# Fitting a minibinder to the helices of FlgB

The surface covered by this binder lies on FlgB, a flagellar basal-body rod protein from Parvularcula. It is mostly helical, a stretch of leucine, valine, methionine and phenylalanine side chains bordered by charged residues. The 81-residue minibinder began with its second and third helices against it.

Target sequence: MLPNPSLLGLASAMARHAGHVHAVTADNVARADMRGAKAKEAARFGDALRGEPLQAKESRNPISLDSQLVRMAQNAGRHDAAITVWTKTLDLMRLAAGSPR

Starting binder: ESAEDMIAEVEEEAEESKSPKEAKMARKLADIMRRIMRVLAADADEADDDDDDEEEEAEARVLRILRSIARPFKRLIRRSR

Modelled complex:
């Protein structure tokens, strides 16, 4: 069978990780002006790939707004890539199954 | 075997296939594999030194997944000739 659930699983892990990173960076941005706020660090992609819960860890570092905005923009690209992989995988599965037209 | 080698083999099978459907599937698979590897390369650039071992494990796992997909796919194309 050419379509492979592992490929959909990989795309799902990519999307789940990108969503987690987005939430963490958005939270840091929202807290960037708060006195004493510390940056949270997102879980690594390997955790998502292994199917582990994605948990942010609080660091000792102050929040750099500029850094968080850059990460947010970069992560949007990863999220778009994950969606693209997912949709192309579904197209491949449809083609392998002999879908009409 | 590197990701580039695997992708190149899938593309070679697409060029050699006499079935338009199989050639289309091979090109789609290669495109998917390329996009996945681009994301991994971007993630590796952002990893700090303390997490390098975890990034290497994740890359190796992805490569095993891609190999498990590519090997049966190439065998299917050969049998359909």
């Amino acid at each position: 069978m050419l379509p492979n659930p592992s490929l959909l699983g990989l795309a799902s892990a990519m999307a789940r990780h990108a969503g987690h990173v987005h939430a963490v960076t958005a939270d840091n941005v929202a807290r960037a002006d708060m006195r004493g706020a510390k940056a949270k660090e997102a879980a690594r992609f390997g955790d998502a790939l292994r199917g582990e819960p994605l948990q942010a860890k609080e660091s000792r570092n102050p929040i750099s707004l500029d850094s968080q905005l850059v990460r947010m923009a970069q992560n949007a690209g990863r999220h778009d890539a994950a969606i693209t992989v997912w949709t192309k995988t579904l197209d491949l599965m449809r083609l392998a199954a002999g879908s009409p037209r | 075997e590197s990701a580039e080698d695997m992708i190149a083999e899938v593309e070679e099978e697409a060029e050699e296939s006499k079935s338009p459907k199989e050639a289309k599937m091979a090109r789609k698979l290669a495109d998917i594999m390329r996009r996945i590897m681009r994301v991994l390369a971007a993630d590796a650039d952002e990893a700090d030194d303390d997490d390098d071992d975890e990034e290497e494990e994740a890359e190796a796992r992805v490569l095993r997944i891609l190999r498990s997909i590519a090997r049966p796919f190439k065998r299917l194309i050969r049998r359909s000739r």

All structures and outcomes here were computed, not measured. Each variant was made from the best design so far and compared with it.

## 1. K21R/I32A/A47V

This variant scored far below the starting design, and the model could not place it reliably. Binder I32 had sat among target L7, K88, T89 and L92. Alanine would leave much of that space empty, a plausible cause, although it was not tested alone.

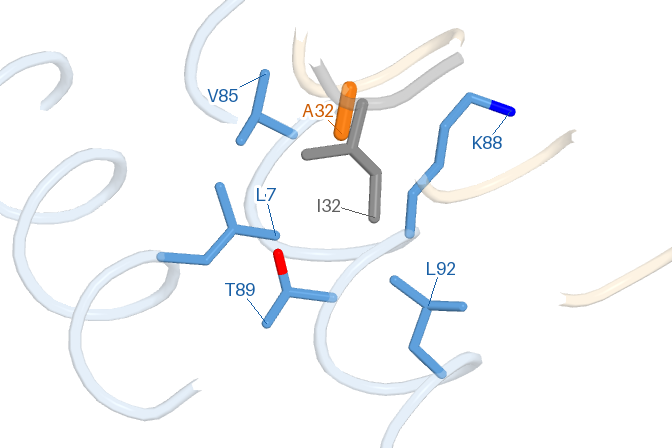
I32A beside target L7, V85, K88, T89 and L92, with the old side chain gray, the new one orange and target residues blue. Throughout, dashed lines are the polar contacts of just the one model drawn; a bond that most other predictions lack is treated as absent in the text.

## 2. K28M/I36A/A47Q/S68L

Predicted affinity fell. Binder M28 kept target L92 and exchanged L95 for D91, while Q47 gained a hydrogen bond to target R44 and L68 found no lasting partner. Trimming I36 gave up target L10 and V85 for M14, and that loss of hydrophobic bulk may have outweighed the new bond.

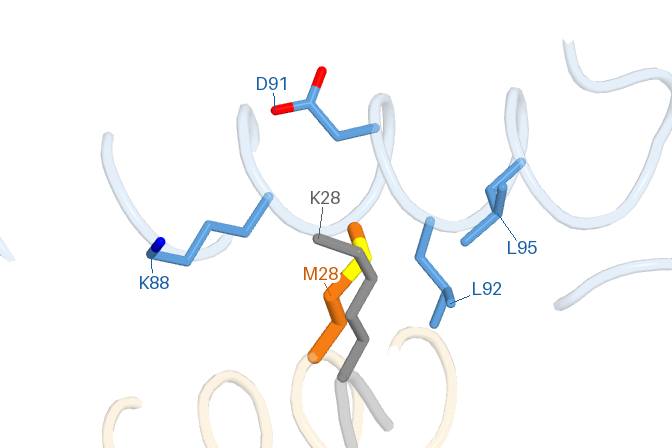
K28M with target K88, D91, L92 and L95.

## 3. L29V/E57I/R61Y/S68A

The variant ranked far lower, with no dependable binding mode. Binder L29 had rested against target L92, and R61 against L49 and R50, whereas E57 and S68 only grazed the target. Valine is shorter and less comfortable in a helix than leucine, but the responsible change could not be identified.

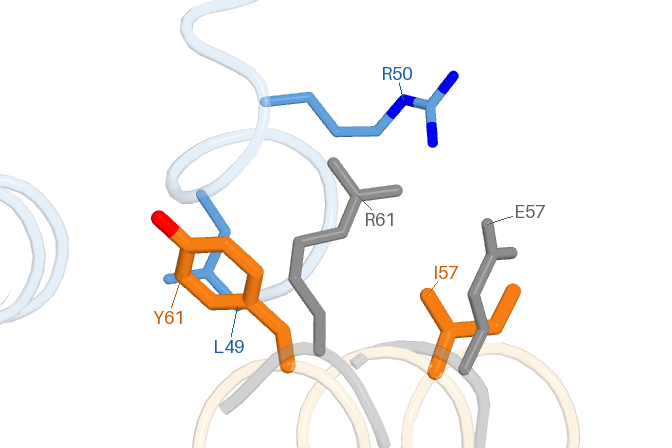
R61Y and E57I near target L49 and R50.

## 4. K28D/D45E/A58T/I69Q

These changes were predicted to be advantageous, and all were carried forward. Binder D28 formed a salt bridge with target K88, a better charge match than lysine offered. Q69 hydrogen-bonded to the backbone of target N4 and still met L7, T58 settled against target G46, and E45 stayed clear. Binder E54 also paired with target R50, so the gain may have had several sources.

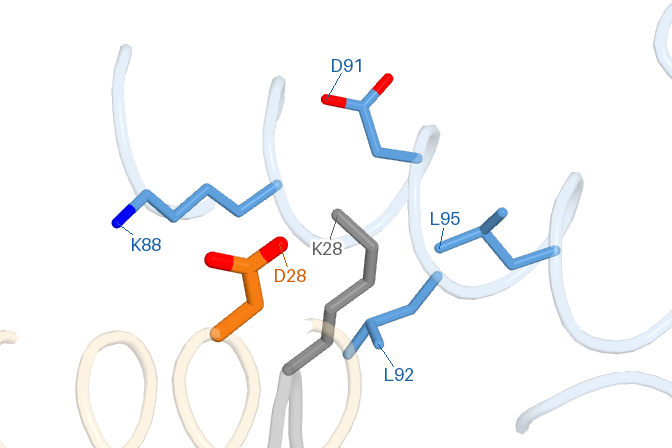
K28D among target K88, D91, L92 and L95.

## 5. K21R/A42L/S68R

Predicted affinity rose, making this the best design so far. Binder R21 hydrogen-bonded to the backbone of target L95, restoring a bond that lysine had made at the start. L42 reached target Q74 and R78, probably covering nonpolar stretches that alanine had scarcely met. R68 made no persistent contact.

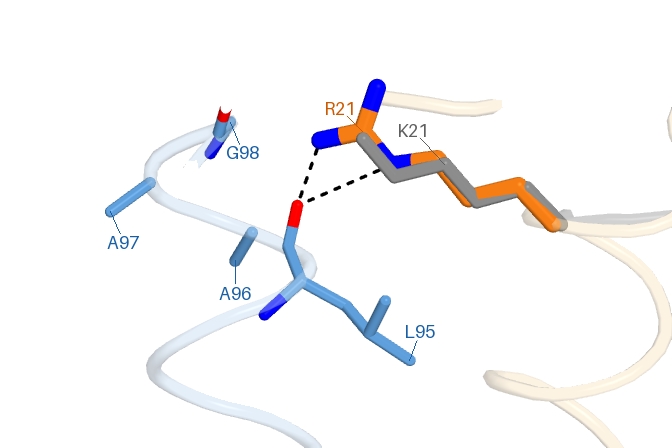
K21R beside target L95, A96, A97 and G98.

## 6. V62A

This single change ranked lower. Binder V62 had lain against target L10, but alanine lost that contact and only brushed L49. In this design, the extra methyl groups apparently helped fill the interface.

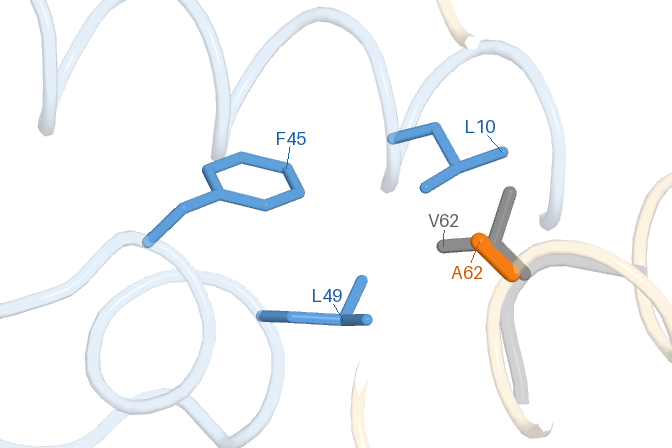
V62A with target L10, F45 and L49.

## 7. D28G/L29A/I32V

The variant was expected to be a much weaker binder, and its position on the target was uncertain. Every change shortened a contacting side chain: binder D28 had paired with target K88, L29 had met L92, and I32 had met V85 and K88. Glycine may also have loosened the helix.

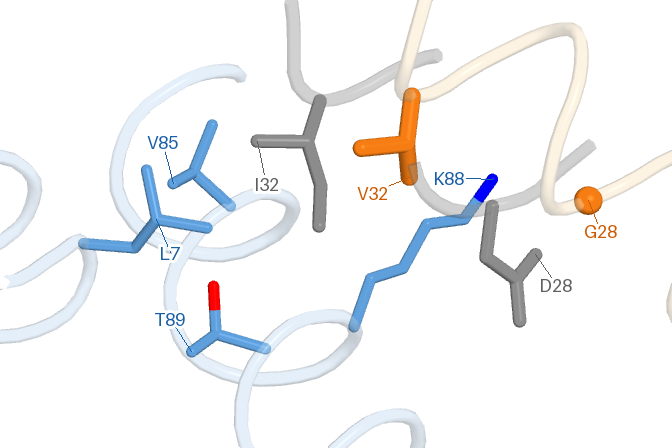
I32V and D28G, overlaid on the earlier pose, with target L7, V85, K88 and T89.

## 8. R21M/V39T/L40M/T58R

This combination scored below the best design so far. Binder M21 still touched target L95, but its side chain could not donate the hydrogen bond. R58 brought a positive charge close to target R44. T39 and M40 retained target M14 and F45, respectively, so the lost bond and the repulsion were the more visible liabilities.

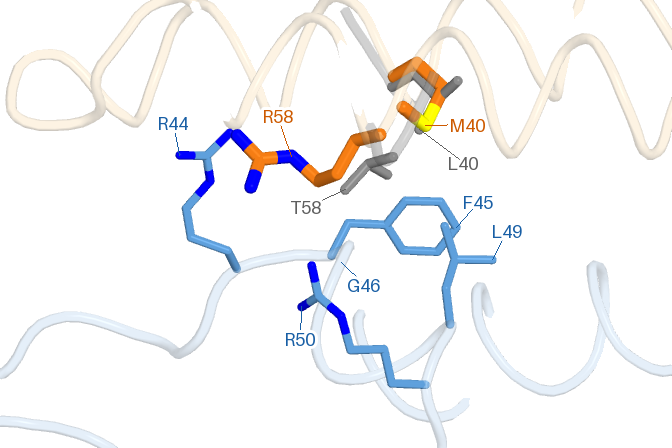
T58R and L40M near target R44, F45, G46, L49 and R50.

## 9. D31A/R35M/L40F

The changes were predicted to be severely damaging. Binder A31 lost the salt bridge to target K88, and M35 lost the one to D80 while lying against T84 and V85. F40, though larger than leucine, no longer held target F45. Binder D28 also loosened against K88, suggesting disruption at well-separated points along the helix.

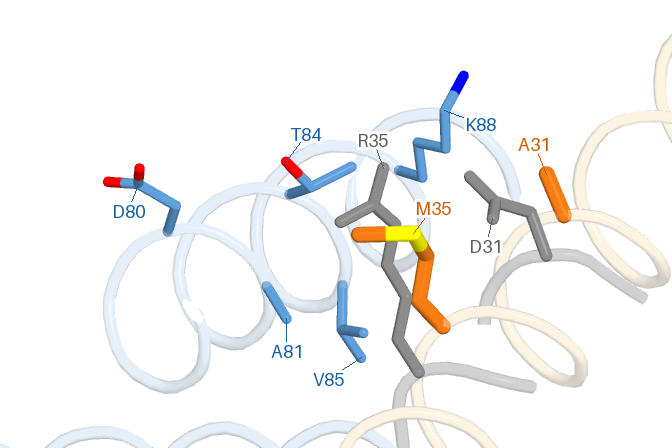
R35M and D31A with target D80, A81, T84, V85 and K88.

## 10. D28N/I36L/L40E

Predicted affinity fell sharply, and no credible complex emerged. Asparagine removed the binder charge that had paired with target K88, and leucine reshaped the side chain facing target L10, M14 and V85. Glutamate put a charge where binder L40 had met target F45, probably the poorest chemical match of the three.

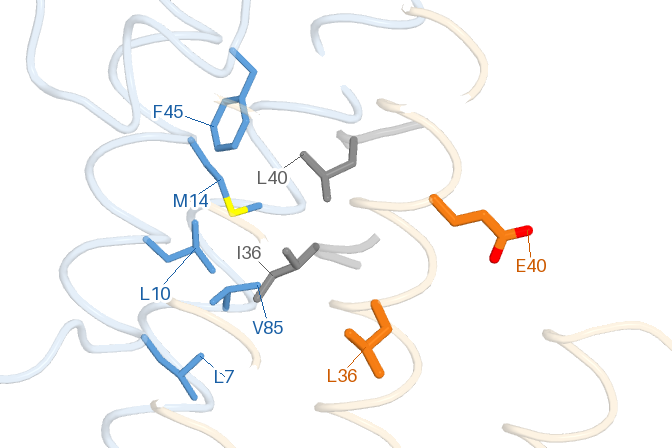
I36L and L40E, overlaid on the earlier pose, with target L7, L10, M14, F45 and V85.

## 11. R27S/D31E/R35S

These changes were predicted to be tolerated, without a gain, and were not kept. Binder E31 preserved the salt bridge to target K88. S35 still met target A81 and T84 but lost D80, suggesting that this pairing was dispensable. Neither residue at binder position 27 engaged the target steadily.

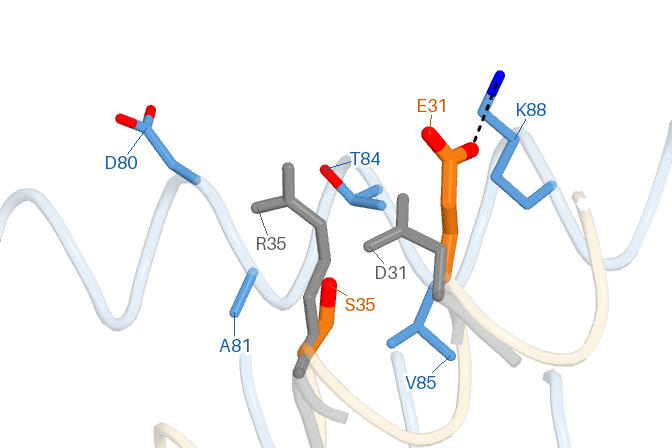
R35S and D31E beside target D80, A81, T84, V85 and K88.

## 12. V10A/K24R/R35Q

The variant ranked higher and became the best design so far. Binder R24 kept target L95 and added a salt bridge to D91, despite approaching the like charge of R94. Q35 retained target A81 and T84 without the D80 pairing, and binder A10 lay outside the interface. The new bridge was a likely contributor, though it was not isolated.

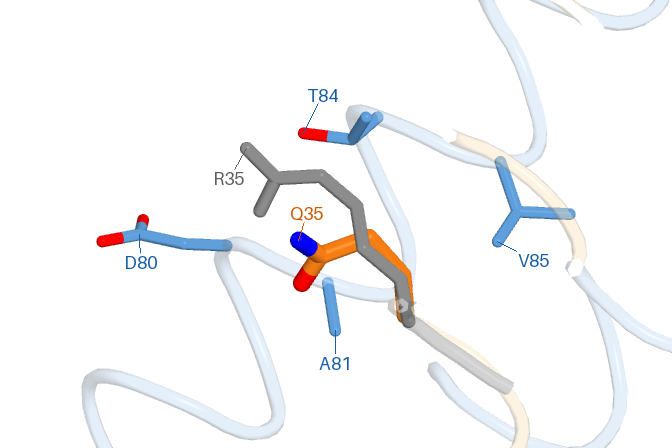
R35Q with target D80, A81, T84 and V85.

## 13. V62A/Q69F/F73I

The ranking was essentially unchanged, so the previous design stayed. Binder F69 spread across target L7, T89, L92 and M93, while I73 largely withdrew from L92; one may have compensated for the other. V62A, costly alone in variant 6, now replaced a valine that had only marginal contacts left.

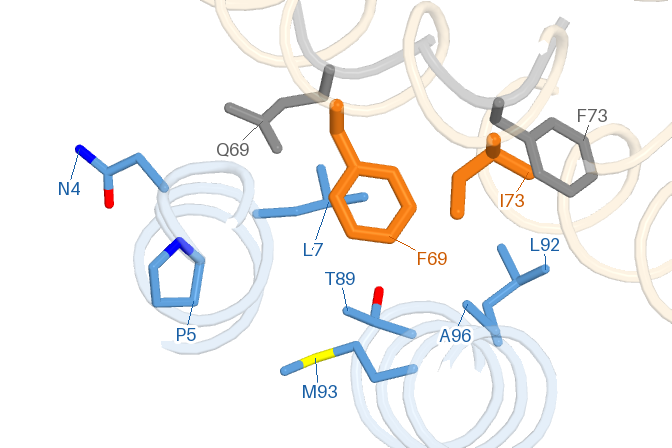
Q69F and F73I amid target N4, P5, L7, T89, L92, M93 and A96.

## 14. D28G/L42A/E46D

This variant was expected to be a weaker binder. Binder G28 lost the salt bridge to target K88, and A42 hardly reached target R78, whereas D46 kept its bridge to R78. The decline was consistent with giving up contacts acquired in variants 4 and 5.

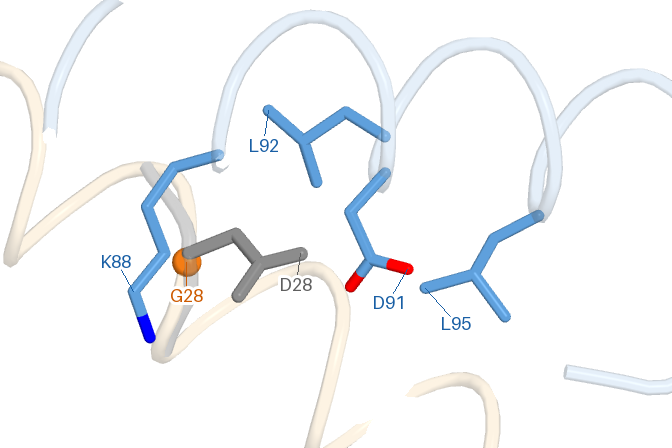
D28G beside target K88, D91, L92 and L95.

## 15. E22A

The variant scored above the best design so far and replaced it. Neither residue at binder position 22 had a lasting target contact, although binder E46 gained a salt bridge to target R71 some distance away. Alanine favors helices and may have steadied this one, but the local contacts did not explain the gain.

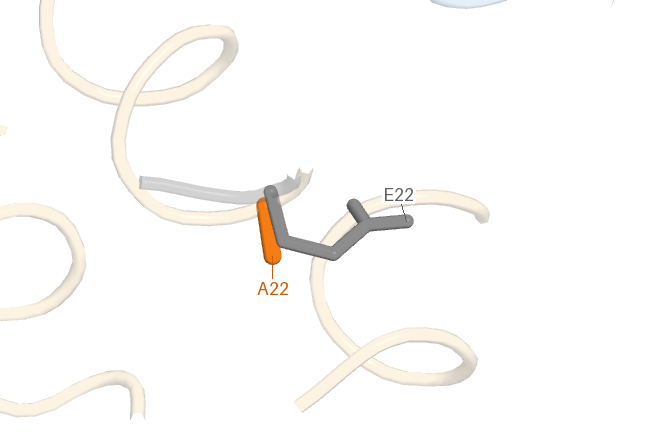
E22A, with no target residue close enough to be drawn.

## 16. I32S/L40W/E57Y/R61W

The variant ranked far lower and could not be docked with certainty. Serine put a small polar group where binder I32 had met target V85, K88 and T89. Tryptophans replaced the binder residues facing target F45 and L49, while position 57 had been free of contacts. Either a cavity or crowding could have been responsible.

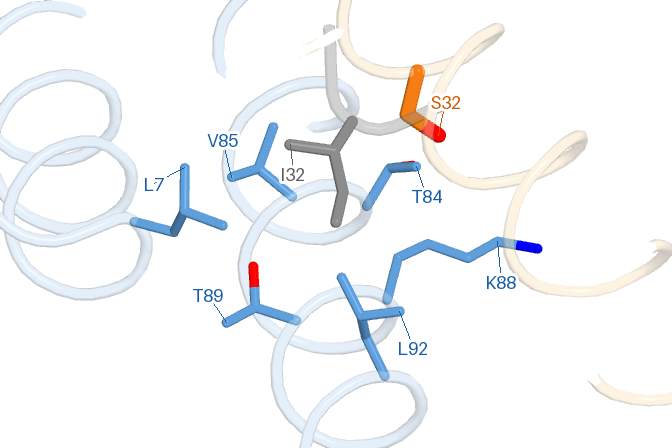
I32S, overlaid on the earlier pose, with target L7, T84, V85, K88, T89 and L92.

## 17. D28P/Q35W/E55D/F73Y

Predicted affinity held about level, and the changes were not adopted. Binder P28 still touched target K88 without a salt bridge, and R24 lost its bridge to target D91. W35 kept target A81 and T84, and Y73 kept L92 and A96. New bridges from binder D55 to target R44 and binder D48 to target R71 may have compensated, though a tolerated proline within a helix deserves caution.

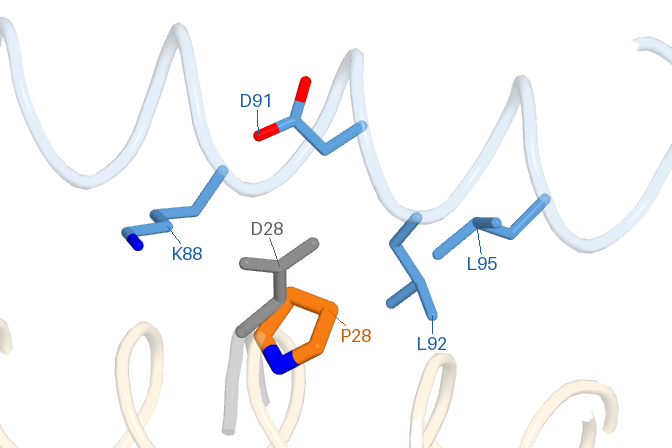
D28P with target K88, D91, L92 and L95.

## 18. Q35F/D51Q/L76I

This variant scored about the same and was not kept. Binder F35 met target A81 and T84 just as glutamine had, and I76 retained target A96. Q51 stayed against target R44 without the salt bridge, a loss perhaps cushioned by a new backbone hydrogen bond between binder D43 and R44.

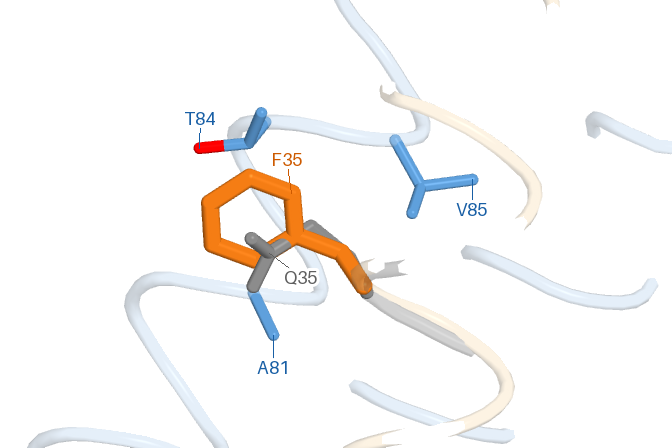
Q35F beside target A81, T84 and V85.

## What the predictions favor on FlgB

The best design overall was variant 15, which combined the changes from variants 4, 5, 12 and 15. It ranked far above the start, with a confidently modelled interface.

Final binder: ESAEDMIAEAEEEAEESKSPRAARMARDLADIMRQIMRVLALDAEEADDDDDDEEEETEARVLRILRRQARPFKRLIRRSR

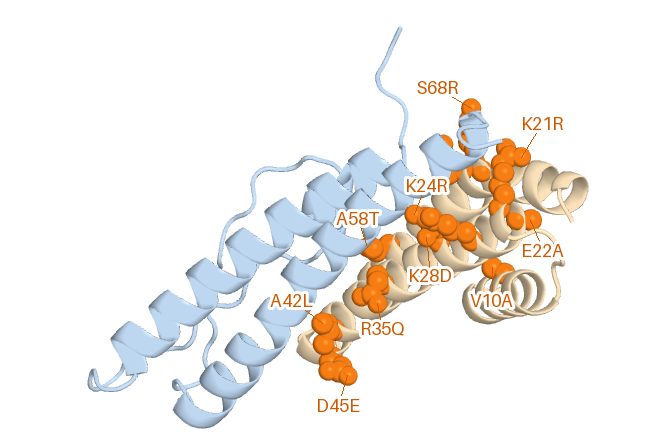
The final complex, with the target pale blue, the binder pale orange and side chains that differ from the start as orange spheres.

The predictions favor an aliphatic face on the binder's second helix: I32 against target V85, K88 and T89, I36 against M14 and V85, and L40 against F45. Every variant altering one of these ranked lower, although always with other changes present. Binder M25 and F73 covered the patch around target L92 and A96, and leucine suited position 42, beside target Q74 and R78.

Around that face, the favored design matched the target's charges. It offered acids at 28 and 31 to target K88, at 46 to R71 and R78, at 43 and 51 to R44, and at 54 to R50. Arginines at 21 and 24 served the target's L95 backbone and D91. Not every bridge appeared essential, since variants lacking those from 24, 28 or 51 held their rank. Position 35 accepted side chains from serine to tryptophan, and alanine was preferred to glutamate at 22.

The predictions argue against shrinking binder positions 32 and 36, putting a charge or an aromatic ring at 40, using glycine at 28, removing the acid at 31, or bringing a positive charge toward target R44 from position 58.